# Reading a nanobody interface with ParE toxin

A phenylalanine lies on a helical face of ParE toxin, among leucines, a valine and a tyrosine, with acidic and polar side chains nearby. This face is the site for our nanobody. All structures and binding effects here come from a prediction model, and none is a laboratory measurement.

Target: MTYRVTYSPEAQQQLTDIFLWVANQRSSEAAERFVLSVYDFCDSLSTFPHRGIARDDLYPEMRTLGFRRRVMIAFIISEREVKIYGVYYGGRDHEGLIKNTLPDGGS

Starting nanobody: QLQLVESGGGLVQAGGSMRLSCAASGSIIGNLIGWHRQAPGKQRELVAAINYGSTAYDDSVKGRFTISRDNTKNTVYLQMNSLKVEDTAVYYCARLKLEGSLIEYYWGQGTQVTVSS

Here is the predicted structure of the unmutated complex.
Amino acid sequence: MTYRVTYSPEAQQQLTDIFLWVANQRSSEAAERFVLSVYDFCDSLSTFPHRGIARDDLYPEMRTLGFRRRVMIAFIISEREVKIYGVYYGGRDHEGLIKNTLPDGGS
Amino acid sequence: QLQLVESGGGLVQAGGSMRLSCAASGSIIGNLIGWHRQAPGKQRELVAAINYGSTAYDDSVKGRFTISRDNTKNTVYLQMNSLKVEDTAVYYCARLKLEGSLIEYYWGQGTQVTVSS
Repeated sequence: MTYRVTYSPEAQQQLTDIFLWVANQRSSEAAERFVLSVYDFCDSLSTFPHRGIARDDLYPEMRTLGFRRRVMIAFIISEREVKIYGVYYGGRDHEGLIKNTLPDGGS
Repeated sequence: QLQLVESGGGLVQAGGSMRLSCAASGSIIGNLIGWHRQAPGKQRELVAAINYGSTAYDDSVKGRFTISRDNTKNTVYLQMNSLKVEDTAVYYCARLKLEGSLIEYYWGQGTQVTVSS
């Protein structure tokens, strides 16, 4: 069974932020390659979506999955869709960012 | 498709200033808009880019160029100060569209900037 991978407006915005950050640090060519690699990784969820860590504490049925140590993908699996709700960039700091959006903060 | 129209280019003496405008046919919110330039015989290169809350600049223009936007006018600006002959190029406004697994660039027609010594 193949799932359609889609992106929330917020996830697309986060990808443009990542593009901008990489372009500022390295080059627009490097930013393009990096963002495409994130897309390829997310597309792999179309065939094997039940990966990563369940994070029902963040939002019902949410899962998170790391990519290249610097990216965290937040997504929900439904009947025929994997919807990417968040793409977070920054090594250990993306865990802190996730905790900061939660009143009770998980450990 | 979001259409982009550049204006404001022309001839300017070295050390001078110029402001380029990129008018969009619709909302620029949620879009990465950038200025690229192409000098004769060279590849098109990113000069500056802006999205909501963040900007980026090529090292060669940092401190001299400022990108900004006006969401109510759907317009992105490039303020160019302390211009150098090396800044001579055709300047293109572009939208980077991220949709699914595709990265697409939508280009304006370009505006010529010529910096004379």

Numbering runs sequentially along each chain, with no antibody scheme. At the start, the binder's CDR1 loop sets Leu32 against target Thr16, Phe19 and Leu20. CDR2 meets target Thr16, Asp17, Leu20 and Asn24, while CDR3 covers a patch that includes target Phe19, Val35, Leu36 and Tyr39. Every edit is in the binder, and each variant is compared with the parent sequence, meaning the best design so far.

## Variant 1

Are I50R, S54A, L96Q and I103V together predicted to improve on the starting sequence?

Prediction: No, they are a large step backward.

In the parent sequence, CDR2's Ile50 and Ser54 graze target Leu20. CDR3's Leu96 rests on target Phe19, and its Ile103 on target Glu32, Val35 and Leu36. The variant cannot be placed reliably. Adding polarity beside hydrophobic residues while shortening Ile103 may be responsible, but no edit is isolated.

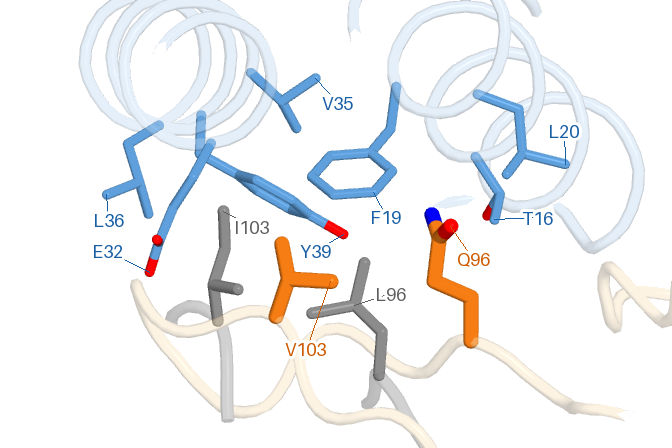
I103V and L96Q near target Phe19, Glu32, Val35 and Leu36, with old side chains gray, new ones orange and target residues blue. Throughout, dashed lines are the polar contacts of just the one model drawn; the text counts only contacts that most of the models share.

## Variant 2

Are T55I, Y57T, L98Y and G100V likely to harm binding?

Prediction: Yes, they are likely harmful.

CDR2's Thr55 and Tyr57 have only marginal contacts to lose. In CDR3, however, Leu98 nestles among target Leu15, Thr16, Val35 and Tyr39, and the Gly100 backbone hydrogen-bonds to that tyrosine. Larger residues might distort this loop, though the model offers no dependable arrangement to inspect.

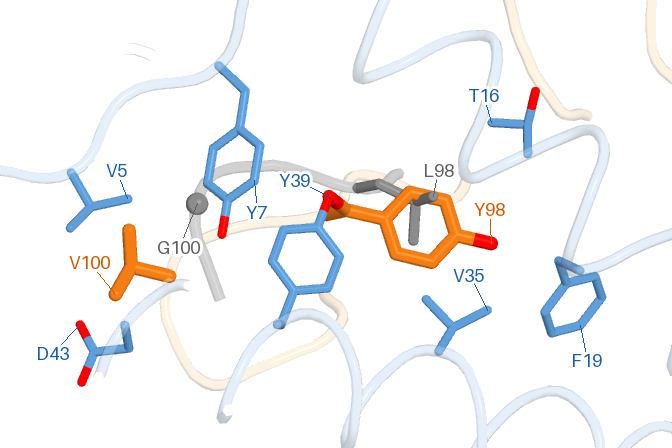
L98Y and G100V near target Thr16, Phe19, Val35 and Tyr39.

## Variant 3

Are L96Q and S101F tolerated without loss of predicted affinity?

Prediction: No, computed affinity is lost.

Binder Leu96 and Ser101 originally lie against target Phe19 and Tyr39, respectively, and after the edits the docking is uncertain. Glutamine's polar amide is plausibly a poor substitute for leucine beside a phenyl ring, but S101F may share the blame.

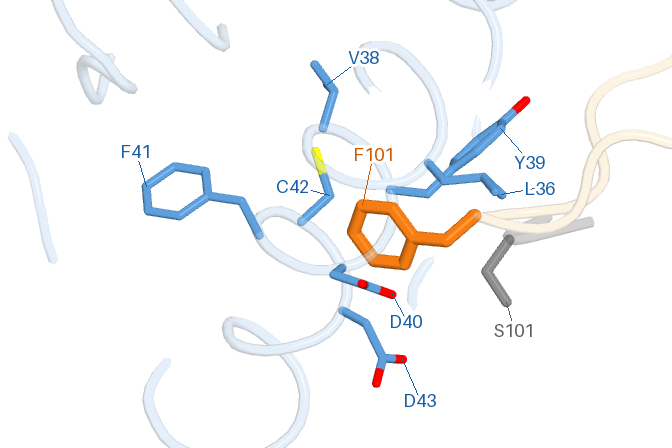
S101F near target Tyr39, Asp40 and Asp43, with the variant laid onto the parent sequence's pose.

## Variant 4

After Y52D, does modelled binding go down?

Prediction: No, it goes up by a large margin, and Y52D is carried forward.

CDR2's Tyr52 has no consistent partner, whereas Asp52 just reaches target Gln13. The backbone hydrogen bond to target Tyr39 also passes from binder Gly100 to Leu98. These small shifts hardly explain the gain; perhaps shedding a bulky ring lets the nanobody settle better.

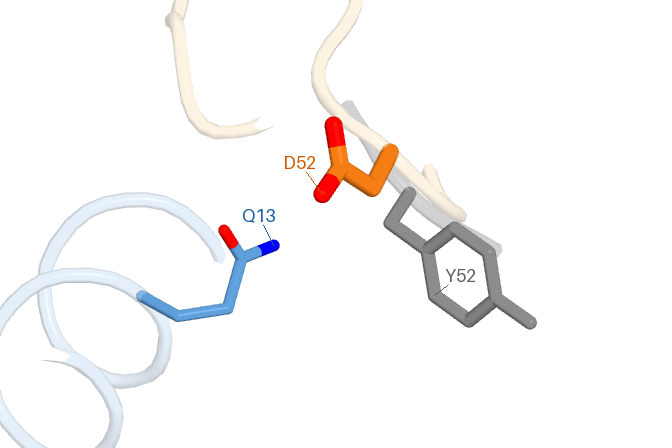
Y52D beside target Gln13.

## Variant 5

Is L96F expected to be deleterious to binding?

Prediction: Yes, it is deleterious.

Both side chains sit against target Phe19, so the contacts alone give no reason. Two aromatic rings can pair well, but only with suitable room and orientation. This CDR3 position probably fits a smaller aliphatic residue more comfortably.

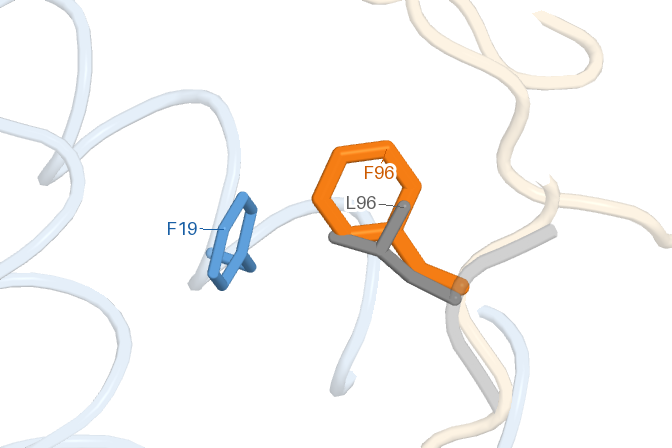
L96F beside target Phe19.

## Variant 6

Are G30A and G53R predicted to improve on the parent sequence?

Prediction: Yes, they are an improvement, and both are kept.

CDR1's position 30 skims target Gln13 before and after. In CDR2, Gly53 has no lasting contact, but Arg53 forms salt bridges with target Glu10 and Asp17 and lies along Gln13 and Asp17. Binder Asp52 also closes in on Gln13. A long cation reaching two acids is the likeliest explanation, although the edits arrive together.

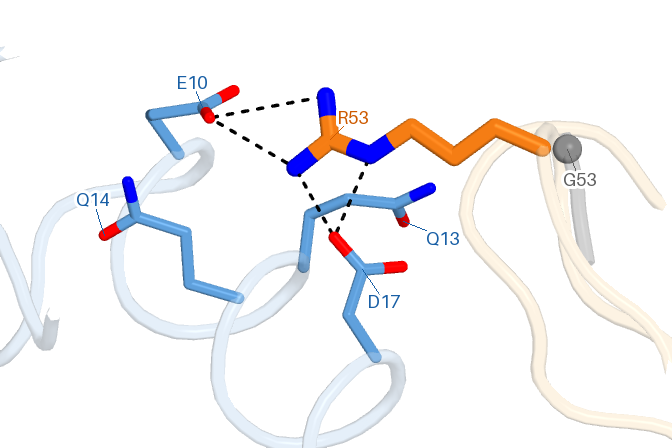
G53R among target Glu10, Gln13, Gln14 and Asp17.

## Variant 7

Are D52S, L96I, L98F and L102K likely to hurt binding?

Prediction: No, they are likely neutral, and the parent sequence stands.

Binder Ser52 hydrogen-bonds to target Gln13. Ile96 eases away from target Phe19, while Phe98 reaches it but lacks Leu98's backbone bond to target Tyr39. Position 102 still only brushes target Leu36. Binder Ser101 gains hydrogen bonds to target Asp40 and Asp43, yet the rearrangement brings no net advantage.

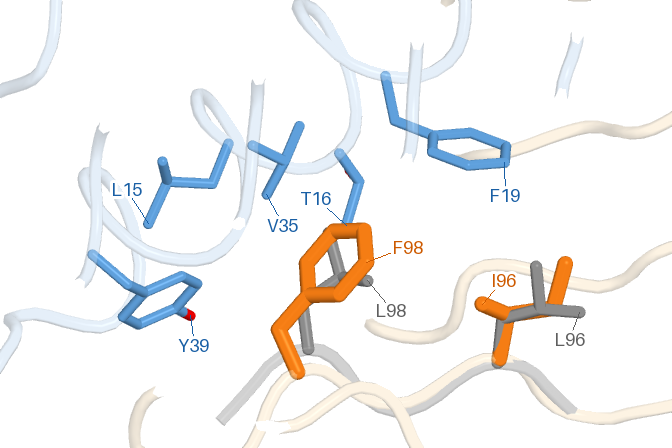
L98F and L96I among target Leu15, Thr16, Phe19, Val35 and Tyr39.

## Variant 8

Can the binder take A30G and L96I without losing computed affinity?

Prediction: Yes, it is about unchanged, and neither edit is adopted.

Gly30 grazes target Gln13 as alanine does, hinting that Arg53 drives the gain in variant 6. Ile96 keeps leucine's contact with target Phe19. Binder Leu98 now meets that ring too, while binder Ser54 loses its hold on target Leu20.

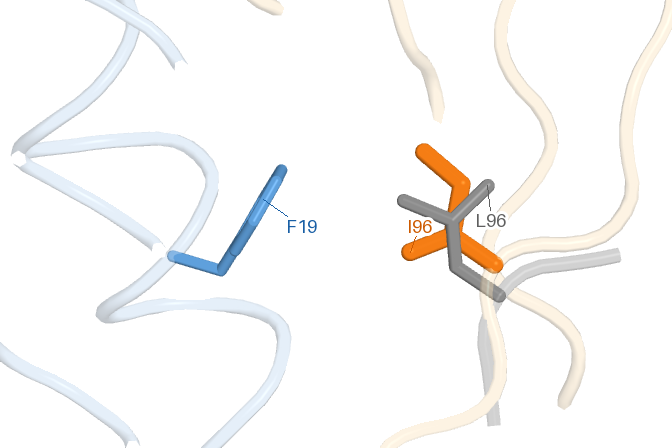
L96I beside target Phe19.

## Variant 9

Does predicted binding fall after E99Q?

Prediction: No, it stays level, so the parent sequence remains.

Acid and amide alike make only glancing contact with target Tyr39. The negative charge at this CDR3 position appears to matter little.

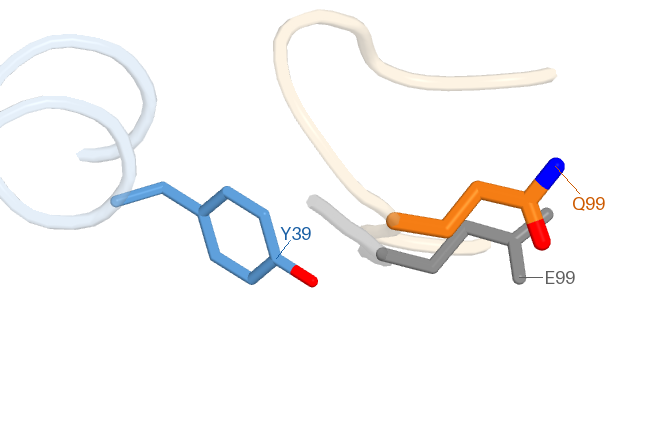
E99Q beside target Tyr39.

## Variant 10

Are A30K and G100R deleterious to modelled binding?

Prediction: No, they are neutral, and are not kept.

Lys30 stays at the fringe of target Gln13. Where Gly100 merely skirts target Tyr39, Arg100 lies against it, hydrogen-bonds to the target's Val5 backbone and forms a salt bridge with Asp43. Binder Leu98 and Ile103 also reach target Phe19. However, binder Asp52, Arg53 and Ile103 lose their close fit to target Gln13, Asp17 and Leu36, respectively. Gains and losses may cancel.

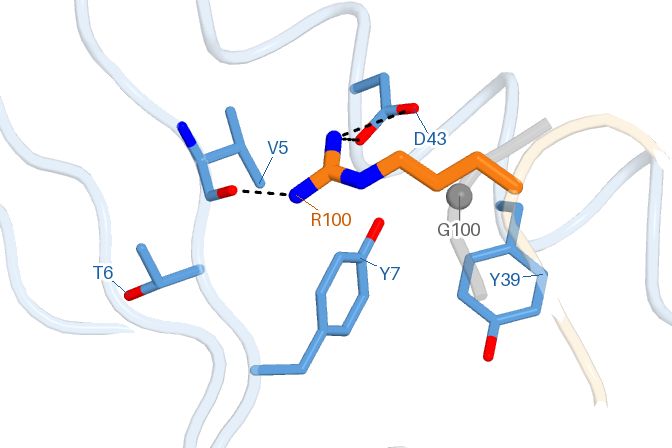
G100R near target Val5, Tyr39 and Asp43.

## Variant 11

Is L96I alone predicted to improve on the parent sequence?

Prediction: No, the two are roughly equal, and the parent sequence stays.

Ile96 meets target Phe19 more lightly than leucine does, and binder Leu98 moves onto the ring, perhaps compensating. Binder Ser54 slips from target Leu20, and binder Thr55 loses a backbone bond to target Asn24, at no evident cost.

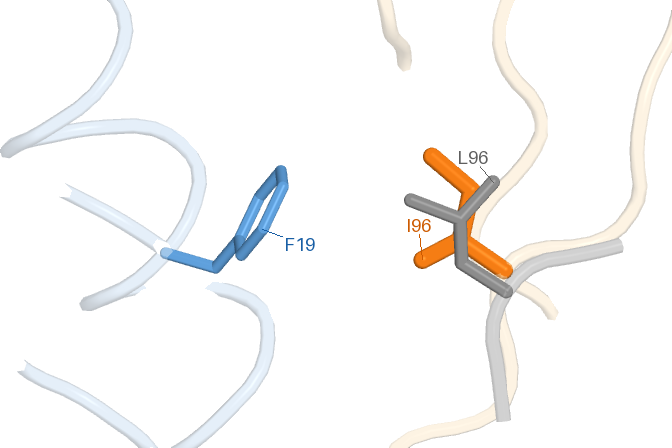
L96I next to target Phe19.

## Variant 12

Are D52S, L96I, E99Q and G100D likely to harm binding?

Prediction: No, they are likely beneficial, and all four enter the parent sequence.

Ser52 turns a simple contact with target Gln13 into a hydrogen bond, and Ile96 stays on target Phe19. Gln99 gains a backbone hydrogen bond to target Tyr39, while Asp100 has no stable partner. Binder Ser101 engages target Tyr39 and Asp43, and binder Ala56 reaches target Ala23. In exchange, binder Leu98 stops leaning on Tyr39, and binder Thr55 loses its bond to target Asn24.

Since L96I and E99Q are each neutral alone, the benefit may come from the other edits or from the combination, possibly by reseating CDR3.

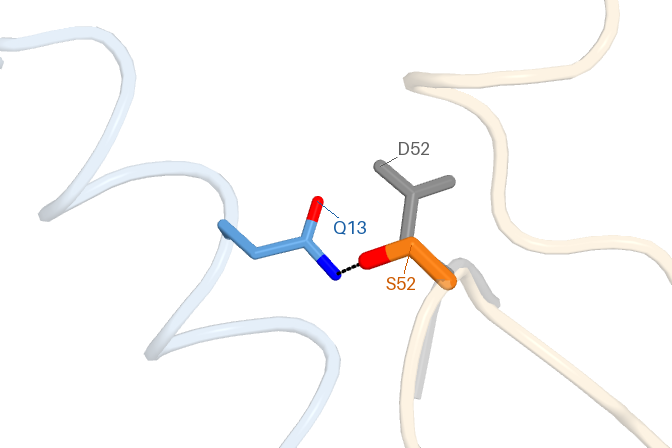
D52S beside target Gln13.

## Variant 13

Are S52G, T55N, I96W and I103M tolerated without loss of expected affinity?

Prediction: No, a great deal is lost.

Gly52 forfeits the hydrogen bond to target Gln13, and Trp96, despite its size, scarcely meets target Phe19. Met103 keeps target Glu32 but leaves Val35 and Leu36 to binder Leu102. Asn55 gains a backbone bond to target Asn24, while binder Ala56 and Lys62 lose contacts there. An oversized ring at 96 would fit the L96F result, but the blame cannot be divided.

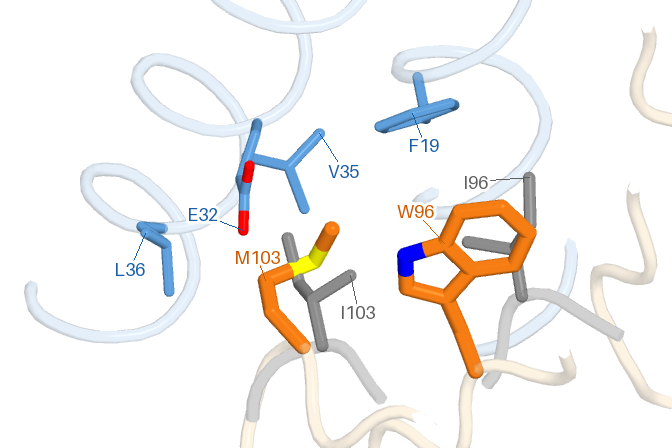
I103M and I96W near target Phe19, Glu32, Val35 and Leu36.

## Variant 14

After S52D, S54G, Q99K and L102T, does computed binding drop?

Prediction: No, it holds level, and the parent sequence is retained.

Asp52 still hydrogen-bonds to target Gln13, and Thr102 remains peripheral. Gly54 loosens from target Leu20, Lys99 loses the backbone bond to target Tyr39, and binder Arg53 fits less closely against target Asp17. Those contacts seem dispensable in this combination.

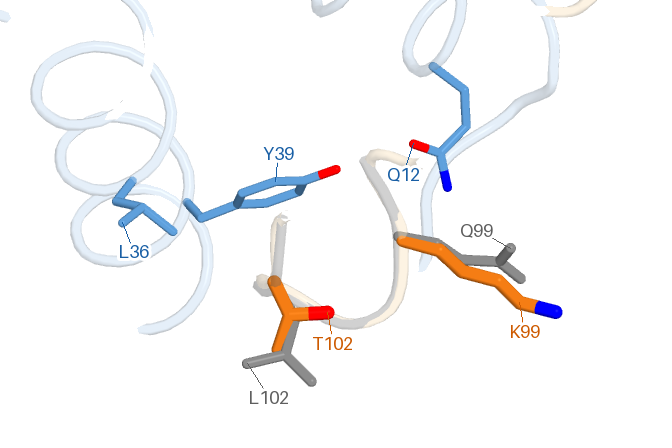
Q99K and L102T near target Gln12, Leu36 and Tyr39.

## Variant 15

Are N51S, S54V, A56S and Y105A expected to be deleterious?

Prediction: Yes, severely so.

In the parent sequence, Asn51 hydrogen-bonds to target Thr16 and Asp17 and joins Ser54 and Ala56 around target Leu20. Binder Tyr105 both covers and hydrogen-bonds to target Glu32. The variant has no trustworthy placement. Shortening residues 51 and 105 plausibly removes anchors from two loops at once, though the other edits may contribute.

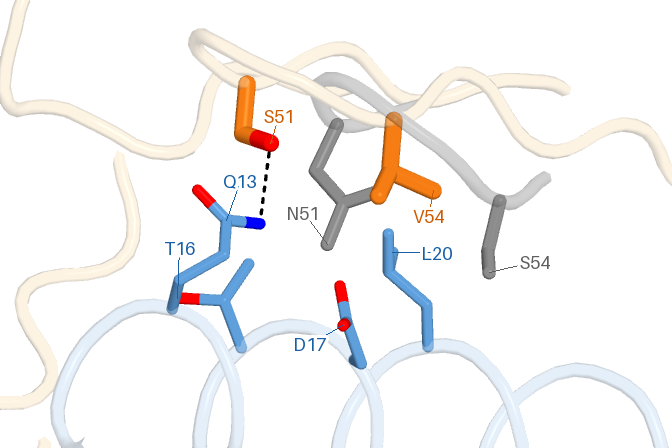
N51S and S54V near target Gln13, Thr16, Asp17 and Leu20.

## Variant 16

Is S54F a predicted improvement on the parent sequence?

Prediction: No, it is roughly equal and is set aside.

Phe54 keeps serine's contact with target Leu20 and extends to Asp17, where binder Arg53 now sits less snugly. The ring may simply trade one contact for another.

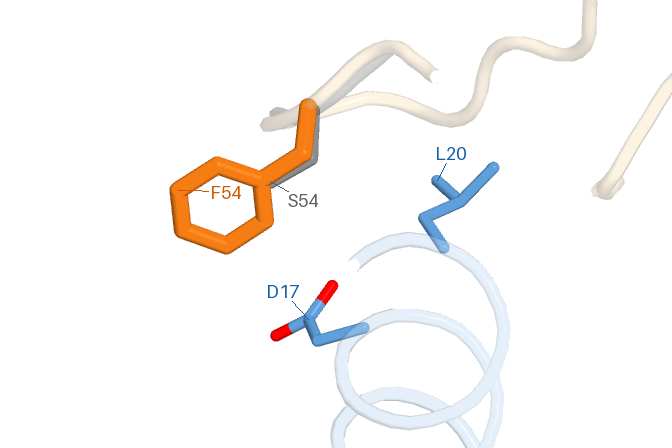
S54F beside target Asp17 and Leu20.

## Variant 17

Are I50F and I103M likely to damage binding?

Prediction: Yes, they are likely harmful.

Phe50, like isoleucine, only skims target Leu20. Met103 keeps target Glu32 but exchanges Val35 and Leu36 for Phe19. Binder Leu98 returns to target Tyr39 as binder Gln99 loses its bond there, and binder Tyr105 no longer covers Glu32. As in variant 13, methionine seems a poorer fit than branched isoleucine, although I50F is not cleared.

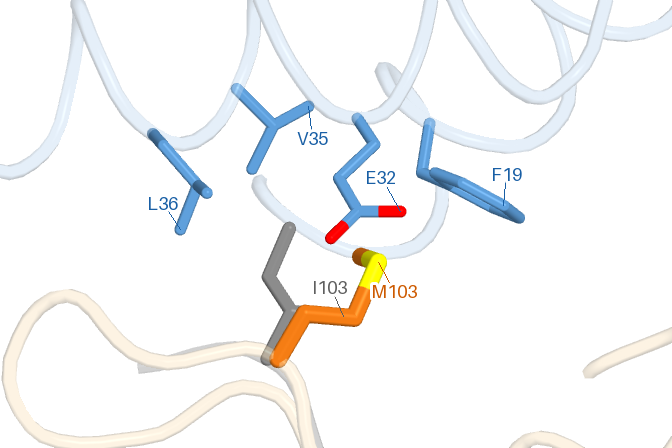
I103M among target Phe19, Glu32, Val35 and Leu36.

## Variant 18

Are A30G and S52D tolerated without loss of modelled affinity?

Prediction: Yes, it is essentially unchanged, and the parent sequence stands.

Position 30 still grazes target Gln13, and Asp52 rests against that residue in place of serine's hydrogen bond. That bond is therefore unlikely to explain the gain in variant 12 by itself.

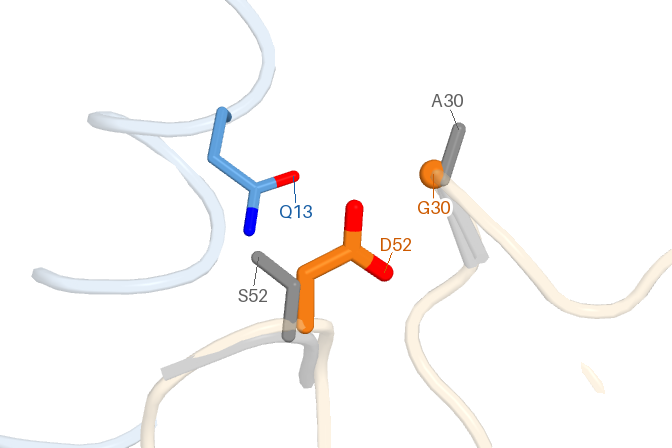
S52D and A30G beside target Gln13.

## What this target wants

The best design is variant 12, predicted to bind far better than the start, with a confidently modelled interface. Its net edits are G30A, Y52S, G53R, L96I, E99Q and G100D.

Final nanobody: QLQLVESGGGLVQAGGSMRLSCAASGSIIANLIGWHRQAPGKQRELVAAINSRSTAYDDSVKGRFTISRDNTKNTVYLQMNSLKVEDTAVYYCARIKLQDSLIEYYWGQGTQVTVSS

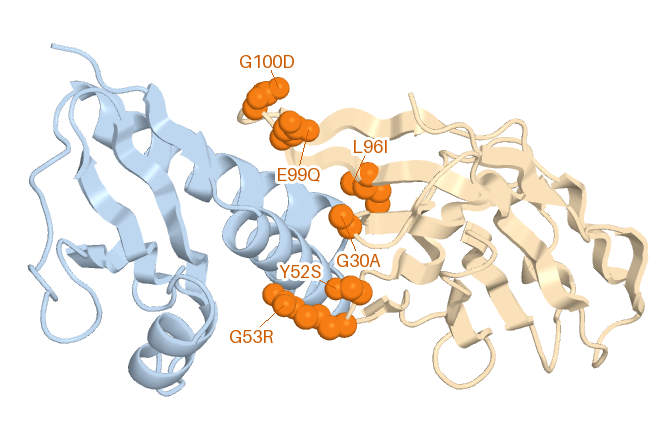
The whole final complex, with the target pale blue, the binder pale orange and side chains that differ from the start as orange spheres.

The predictions favor an aliphatic core on the binder: Leu32 and leucine or isoleucine at 96 against target Phe19, Leu98 against target Leu15, Thr16 and Val35, and Ile103 against target Val35 and Leu36.

Around that core, they favor polar partners, notably aspartate or serine at 52 beside target Gln13, and arginine at 53 reaching target Glu10 and Asp17. The best model also has binder Asn51 bonded to target Thr16 and Asp17, Ser101 to target Asp43 and Tyr105 to target Glu32. The binder's small Ala56 sits against target Leu20, and its CDR3 backbone holds target Tyr39. These supporting contacts are not tested individually.

Binder positions 30, 54, 99 and 102 appear permissive. The predictions disfavor tyrosine at 52 and phenylalanine at 96. With less certainty, because the edits come in groups, they also disfavor glutamine or tryptophan at 96, valine or methionine at 103, and trimming Asn51 and Tyr105.